Refining a minibinder against a tail fiber assembly protein

The target is a tail fiber assembly protein from Enterobacteriaceae.

Target sequence: MVNIKNFTPGNPKTPEQLELANKHRVLFLFSEDGQEWYEAQKQFAADTIKFSYDSDGVIRSISRDVSALWPVNMSVAEVADTTANREWISAAAGGLMVRTL

Starting binder: NLTRKEVFQRGIAGELTLEQAREEIERLKEQYKDSDDPGDKRAKKQLEQIYNYFVEMWEGSTDEELRERLKDFKSESEIDAQIAARRAAQNQ

Folding the sequences together gives this model.
Amino acid sequence: MVNIKNFTPGNPKTPEQLELANKHRVLFLFSEDGQEWYEAQKQFAADTIKFSYDSDGVIRSISRDVSALWPVNMSVAEVADTTANREWISAAAGGLMVRTL
Amino acid sequence: NLTRKEVFQRGIAGELTLEQAREEIERLKEQYKDSDDPGDKRAKKQLEQIYNYFVEMWEGSTDEELRERLKDFKSESEIDAQIAARRAAQNQ
Repeated sequence: MVNIKNFTPGNPKTPEQLELANKHRVLFLFSEDGQEWYEAQKQFAADTIKFSYDSDGVIRSISRDVSALWPVNMSVAEVADTTANREWISAAAGGLMVRTL
Repeated sequence: NLTRKEVFQRGIAGELTLEQAREEIERLKEQYKDSDDPGDKRAKKQLEQIYNYFVEMWEGSTDEELRERLKDFKSESEIDAQIAARRAAQNQ
């Protein structure tokens, strides 16, 4: 299961990213190991539950569609889409920050 | 008129209310109209993702965190009103 650590805002680095920033005004996030968020999304399975969590381990966003997340100063992980996992994630988030489920 | 970067930077610093962030995000989305360009579609979706991020932070913050986010923009009585409004919405 994928777990990518600590996305933060960053500047475009490749020619493709520069064009997206300059022409289309796209912003970028990069993980602590240097992965760009849009490209990193491809690692996640389609049928899992994705969630972002902060440096204290608090779950802040949950979605089955990883492209719905914008993980500023957060890590992103996935778990199997089971009833047990849905229940503990919803409980861990406190029921306040649910985008889709 | 704030740029996308300014909206994002001020939003993560707690300098915009959710209403202000929504207004700025909707204005910025209008710049793309109904473009079919893949880069424009990605940029427009990103604005929606950024707004959803602000909703999640606003809805997921404690009353204490919400007060800290608003202290530079609003009086204590305005902050009290926003905390009360959030509590009322959560009790539905």

All structures and binding effects described here are computed predictions, not measurements.

1. Q46L+E56Q changes the binder's third helix. Gln46 rests against the target's Val26, Leu27 and Trp70 and hydrogen-bonds to the Leu27 backbone, while Glu56 only grazes target Arg60, Ser61 and Arg99. The mutant is predicted to fall far short of the incumbent, the best design so far, which here is the starting binder. No reliable bound structure emerges. Leucine has no side-chain group for hydrogen bonding, a plausible cause, though the mutations cannot be separated.

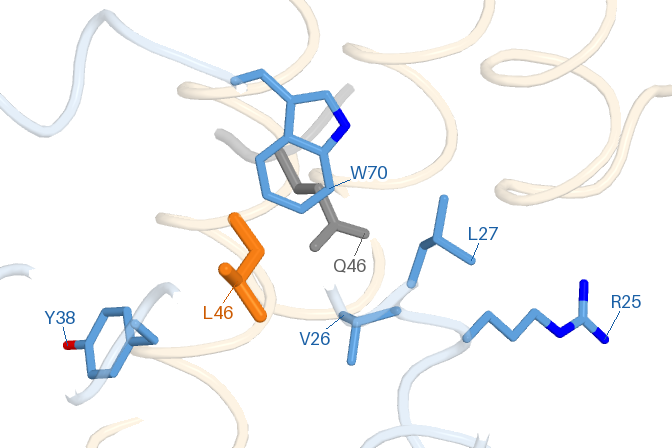
Q46L beside target Val26, Leu27 and Trp70, with the old side chain gray, the new one orange and target residues blue. The close-ups each come from a single predicted structure, whose polar contacts are dashed; the description keeps to bonds found in a majority of the models.

2. I50M+E59G replaces Ile50, which leans on target Trp70, and Glu59, which skims target Met97. Predicted binding is indistinguishable from the incumbent's, and neither mutation is kept. Met50 lightly brushes the target's Leu27 and Trp70, and Gly59 its Leu96 and Met97. Methionine seems an adequate nonpolar substitute, and Glu59 had little contact to lose.

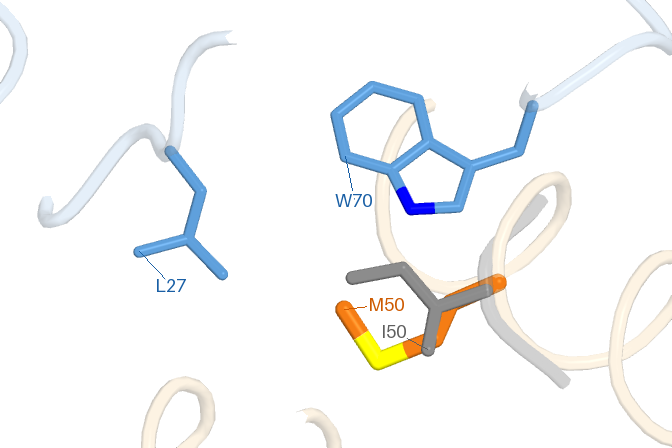
I50M with target Leu27 and Trp70.

3. D40H+Q49V alters two polar contacts. Asp40 hydrogen-bonds to target His24 through its side chain and backbone, and Gln49 bonds to the backbone of target Ser67 while lying against that residue and Trp70. This mutant is predicted to bind less tightly than the incumbent. Its placement on the target is uncertain. Valine is short and nonpolar, and histidine differs from aspartate in shape and charge, so either could disrupt the hydrogen bonding.

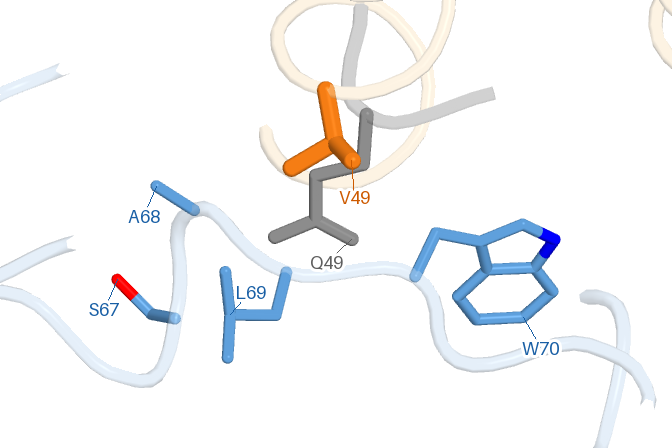
Q49V with target Ser67, Ala68, Leu69 and Trp70.

4. R42Y+I50S exchanges Arg42, which covers the target's Val26 and Tyr38 and forms a salt bridge with its Glu36, along with Ile50, the neighbor of target Trp70. The pair is predicted to reduce affinity sharply relative to the incumbent. The model finds no convincing way to dock it. A small polar serine would offer the tryptophan little cover, and a rigid tyrosine may fit poorly where arginine could bend.

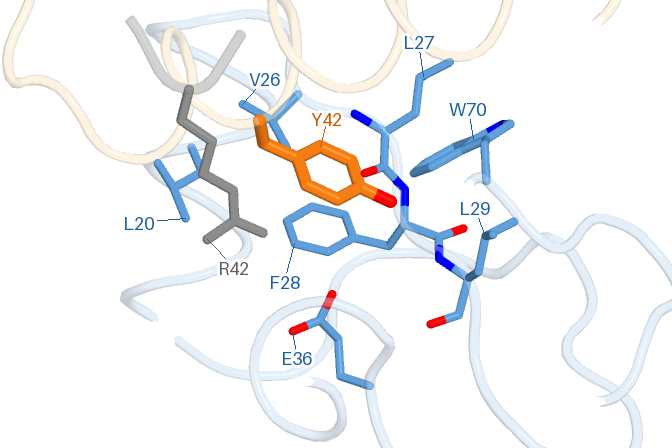
R42Y, overlaid on the earlier design's pose, near target Val26, Phe28 and Glu36.

5. Q46H+Y53R replaces Gln46, with its bond to the target's Leu27 backbone, and Tyr53, which lies against target Trp70 and Val72. Computed binding comes out much weaker than for the incumbent, with no dependable pose. Histidine may not reproduce glutamine's reach and geometry, and arginine puts a charge where an aromatic ring met nonpolar surface.

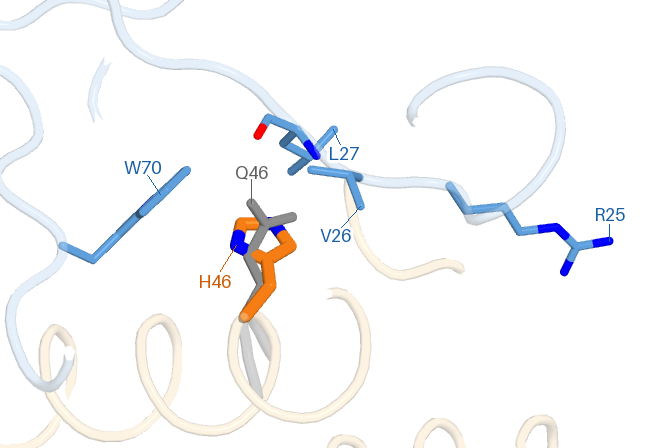
Q46H with target Arg25, Val26, Leu27 and Trp70.

6. R4W+Q90M changes both ends of the binder. Arg4, in the first helix, touches target Arg25 and Leu27 and hydrogen-bonds to the Arg25 backbone, whereas Gln90, in the last helix, has no lasting target contact. In the prediction, the mutant performs like the incumbent, which stays. Trp4 touches the same residues without the hydrogen bond, and Met90 remains off the interface. The bond appears dispensable, or the large ring makes up for it.

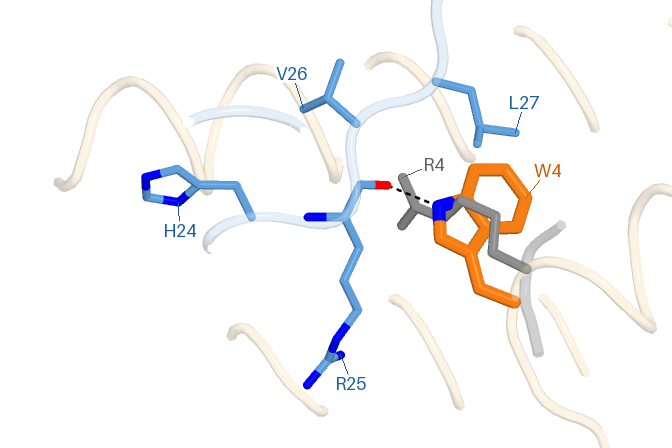
R4W with target Arg25 and Leu27.

7. F8R+R42Q swaps out Phe8, which nestles against target Pro9, Leu27, Trp70 and Val72, and Arg42, the partner of target Glu36. The mutant is modelled as a looser binder than the incumbent. No trustworthy complex is obtained. A charged arginine seems ill suited to the hydrophobic patch that Phe8 fills, although Gln42 may share the blame.

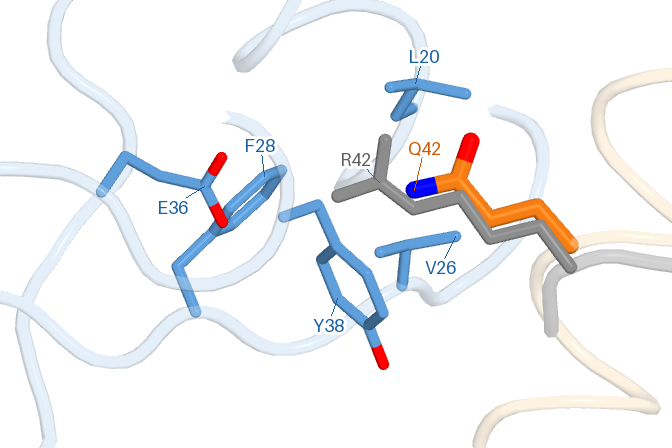
R42Q near target Val26, Glu36 and Tyr38.

8. R42L+A43P changes adjacent residues: Arg42, on target Val26, Glu36 and Tyr38, and Ala43, on target His24. This mutant is expected to bind about as well as the incumbent and is not adopted. Leu42 gives up the salt bridge but still covers Val26 and Tyr38, and Pro43 touches both His24 and Val26. The binder's Tyr32 and Asp40 lose backbone-mediated bonds to His24, while its Gly39 gains one. Binder Gln46 also bonds to target Tyr38, and binder Lys5 reaches target Leu27. Nonpolar packing and these rearrangements may offset the lost charge pair.

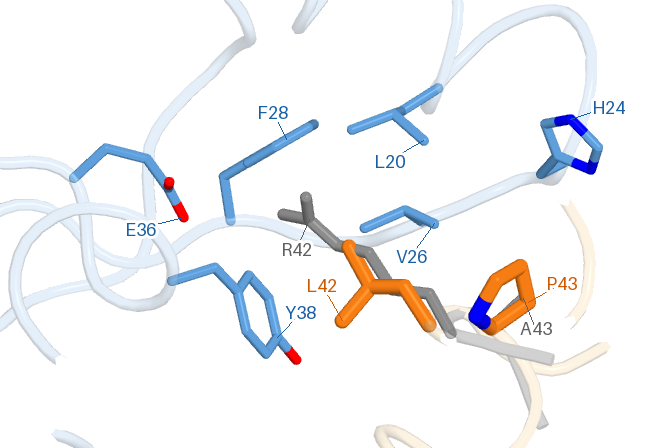
R42L+A43P with target His24, Val26, Glu36 and Tyr38.

9. Q46Y+Q49R replaces the glutamines that bond to the target backbone at Leu27 and Ser67 and that both touch its Trp70. Compared with the incumbent, the pair is predicted to cause a large loss of affinity. The binding mode is left unresolved. Both new side chains are bigger, and may crowd the surface or miss the backbone groups that glutamine reaches.

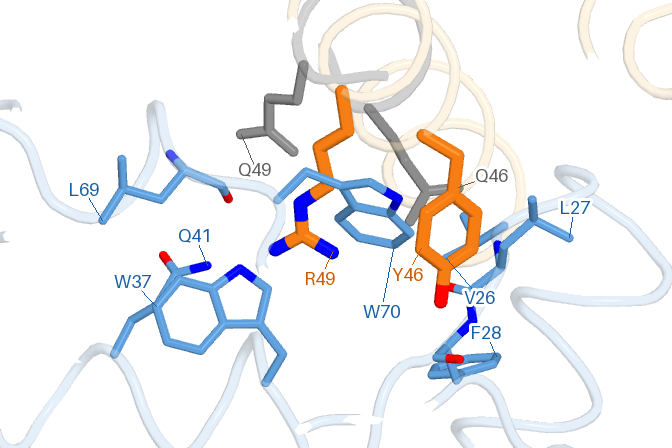
Q46Y+Q49R, overlaid on the earlier design's pose, near target Val26, Leu27, Leu69 and Trp70.

10. I12R+E65Q changes Ile12, a first-helix residue with no consistent target contact, and Glu65, in the fourth helix, which just brushes target Arg60. Computed binding comes out much stronger than for the incumbent, and this mutant takes its place. Arg12 now lies against target Val72, Gln65 settles on Arg60, and binder Lys5 picks up target Leu27. The likely benefit is a broader interface, with arginine's long hydrocarbon stem reaching where isoleucine did not. Neither mutation can be credited alone, and simple charge pairing would not explain why glutamine suits Arg60.

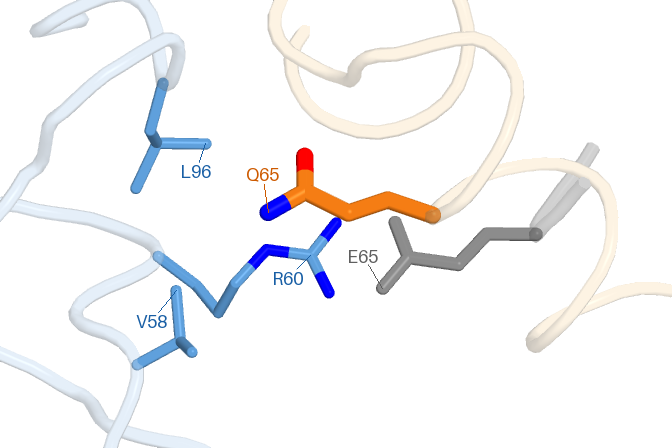
E65Q, with the old binder overlaid on the new pose, beside target Val58, Arg60 and Leu96.

11. Q46E+E76D is made on the new incumbent, where Gln46 touches target Leu27 and Trp70 and bonds to the Leu27 backbone. Glu76, in the last helix, has no stable target contact. The mutant is predicted to underperform the incumbent. Glu46 keeps those contacts and also touches target Val26, and Asp76 stays clear, so the contacts do not explain the decline. One possibility is the cost of partly burying a negative charge among nonpolar residues.

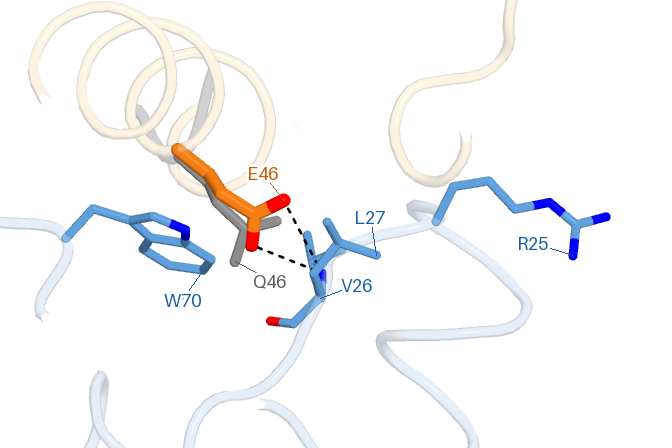
Q46E with target Val26, Leu27 and Trp70.

12. Q46K+R69Q replaces Gln46, bonded to the target's Leu27 backbone, and binder Arg69, a fourth-helix residue close to the like-charged target Arg60. The mutant's predicted hold is far looser than the incumbent's. It cannot be placed on the target with confidence. Removing a repulsion should if anything help, so suspicion falls on Lys46, which brings a charge to a largely nonpolar site and lacks glutamine's amide.

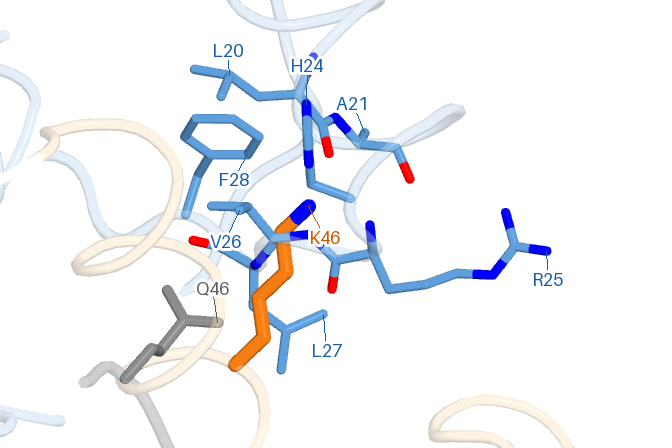
Q46K, overlaid on the earlier design's pose, near target Arg25, Val26, Leu27 and Phe28.

13. R4M+Q31E changes Arg4, which in the incumbent rests on target Arg25 and Leu27 without its earlier hydrogen bond, and Gln31, a second-helix residue with no persistent target contact. This mutant is predicted to bind more tightly than the incumbent, and both mutations are carried forward. Met4 touches only Leu27, and Glu31 remains off the interface, so no added contact accounts for the gain. Methionine may suit the leucine while removing a positive charge near Arg25. However, uncharged Trp4 brought no gain in the earlier background, and Glu31 could contribute indirectly.

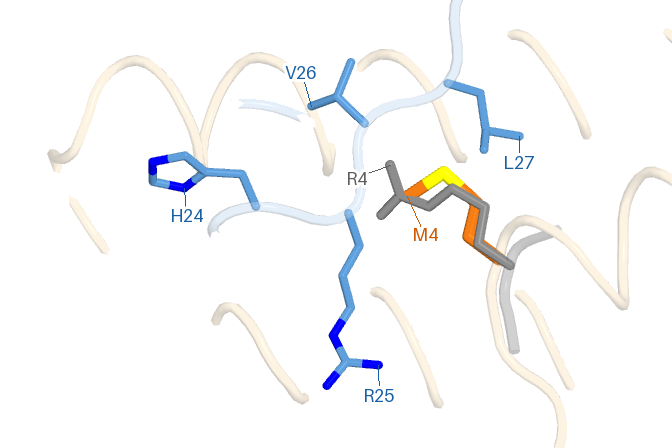
R4M with target Arg25 and Leu27.

14. G39N+Q65Y replaces Gly39, a third-helix residue that grazes target Leu20, His24 and Val26, and Gln65, which lies on target Arg60. The pair is predicted to lower affinity relative to the incumbent. Asn39 presses against Leu20 and His24, but neighboring Asp40 loses its backbone bond to His24. Tyr65 finds no steady partner, and binder Arg69 is no longer close to Arg60. The added packing apparently fails to repay the lost bond and the reduced contact around Arg60.

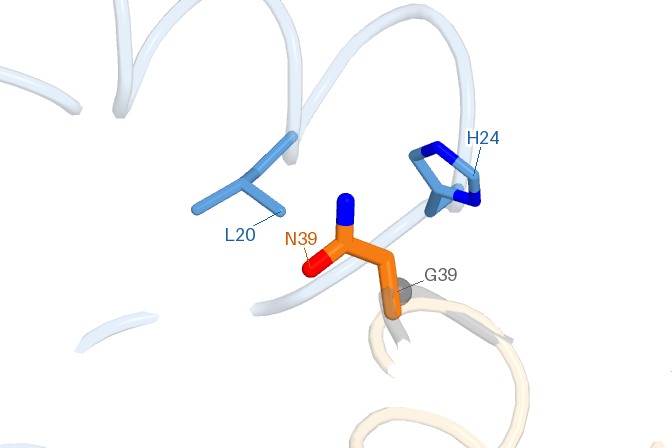
G39N with target Leu20 and His24.

15. R42P+I50V changes Arg42, on target Val26, Glu36 and Tyr38, and Ile50, on target Trp70. Modelled binding comes out much weaker than for the incumbent. Pro42 still touches Val26 and Tyr38, Val50 still meets Trp70, and binder Gln65 even gains a hydrogen bond to target Arg60. The salt bridge is gone, but the Leu42 mutant tolerated that, so the contacts hardly explain so large a drop. Proline may distort the helix at this position, or the shorter valine may pack less snugly.

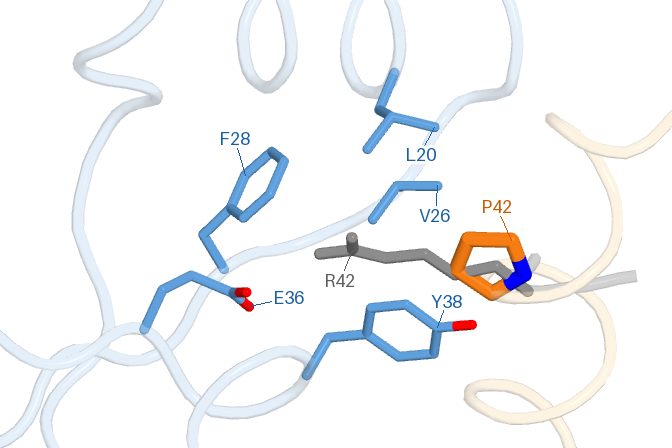
R42P with target Val26, Glu36 and Tyr38.

16. R42E+Q49E places acids at Arg42, the partner of target Glu36, and at Gln49, which bonds to the target's Ser67 backbone and touches its Ser67, Leu69 and Trp70. The mutant is predicted to underperform the incumbent by a wide margin. Glu42 bonds to target Tyr38, as does binder Gln46, but loses Val26 and the salt bridge. Glu49 keeps Trp70 and pairs with target Arg99, leaving Ser67 and Leu69. The binder's Asn52, Tyr53 and Glu56 lose their respective contacts with target Ala68, Trp70 and Arg60. Repulsion from Glu36 and attraction to Arg99 may together pull the helix out of position.

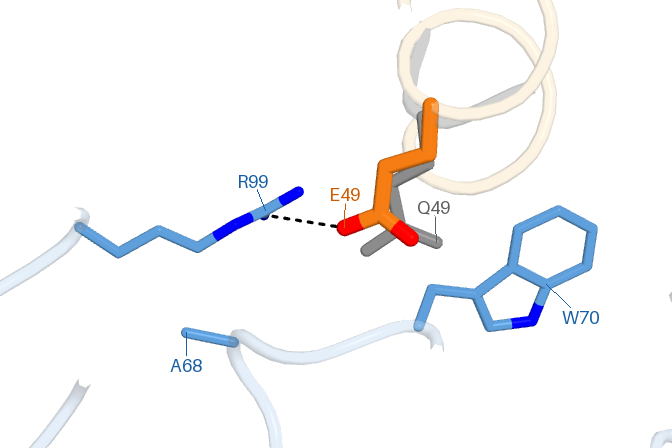
Q49E, with the old binder overlaid on the new pose, beside target Ala68, Trp70 and Arg99.

The best design overall is mutant 13, which carries R4M+I12R+Q31E+E65Q. It has a confidently modelled interface and is predicted to bind far better than the starting binder.

Final binder: NLTMKEVFQRGRAGELTLEQAREEIERLKEEYKDSDDPGDKRAKKQLEQIYNYFVEMWEGSTDEQLRERLKDFKSESEIDAQIAARRAAQNQ

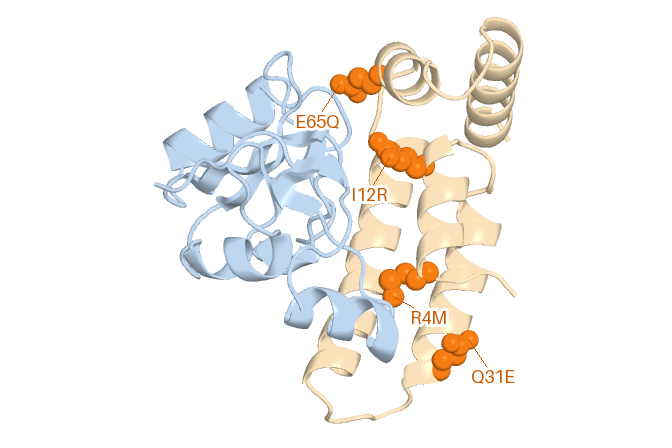
The final complex, with the target pale blue, the binder pale orange and side chains that differ from the start as orange spheres.

The predictions favor a binder that covers the target's nonpolar patch at Leu27, Trp70 and Val72 and hydrogen-bonds to the backbone around it. Aromatic Phe8 and Tyr53 and a sizeable hydrophobic residue at 50, isoleucine or methionine, supply the cover. Neutral Gln46 and Gln49 supply bonds to target Leu27 and Ser67. Every mutant that changed either glutamine fared worse, though each carried a second mutation.

Around this core, the models favor keeping binder Asp40 and Tyr32 at target His24, and binder Lys45 at target Asp65 and Ser67. Binder position 42 appears to need a side chain that covers target Val26 and Tyr38: arginine serves, as does leucine alongside Pro43. The predicted gains come at the margins, from Arg12 with Gln65 and from Met4 with Glu31. The changes to avoid, all judged in pairs, are charges at binder positions 8, 46, 49 and 53, small residues at 50, proline, glutamate, glutamine or tyrosine at 42, and added bulk at 39 and 65.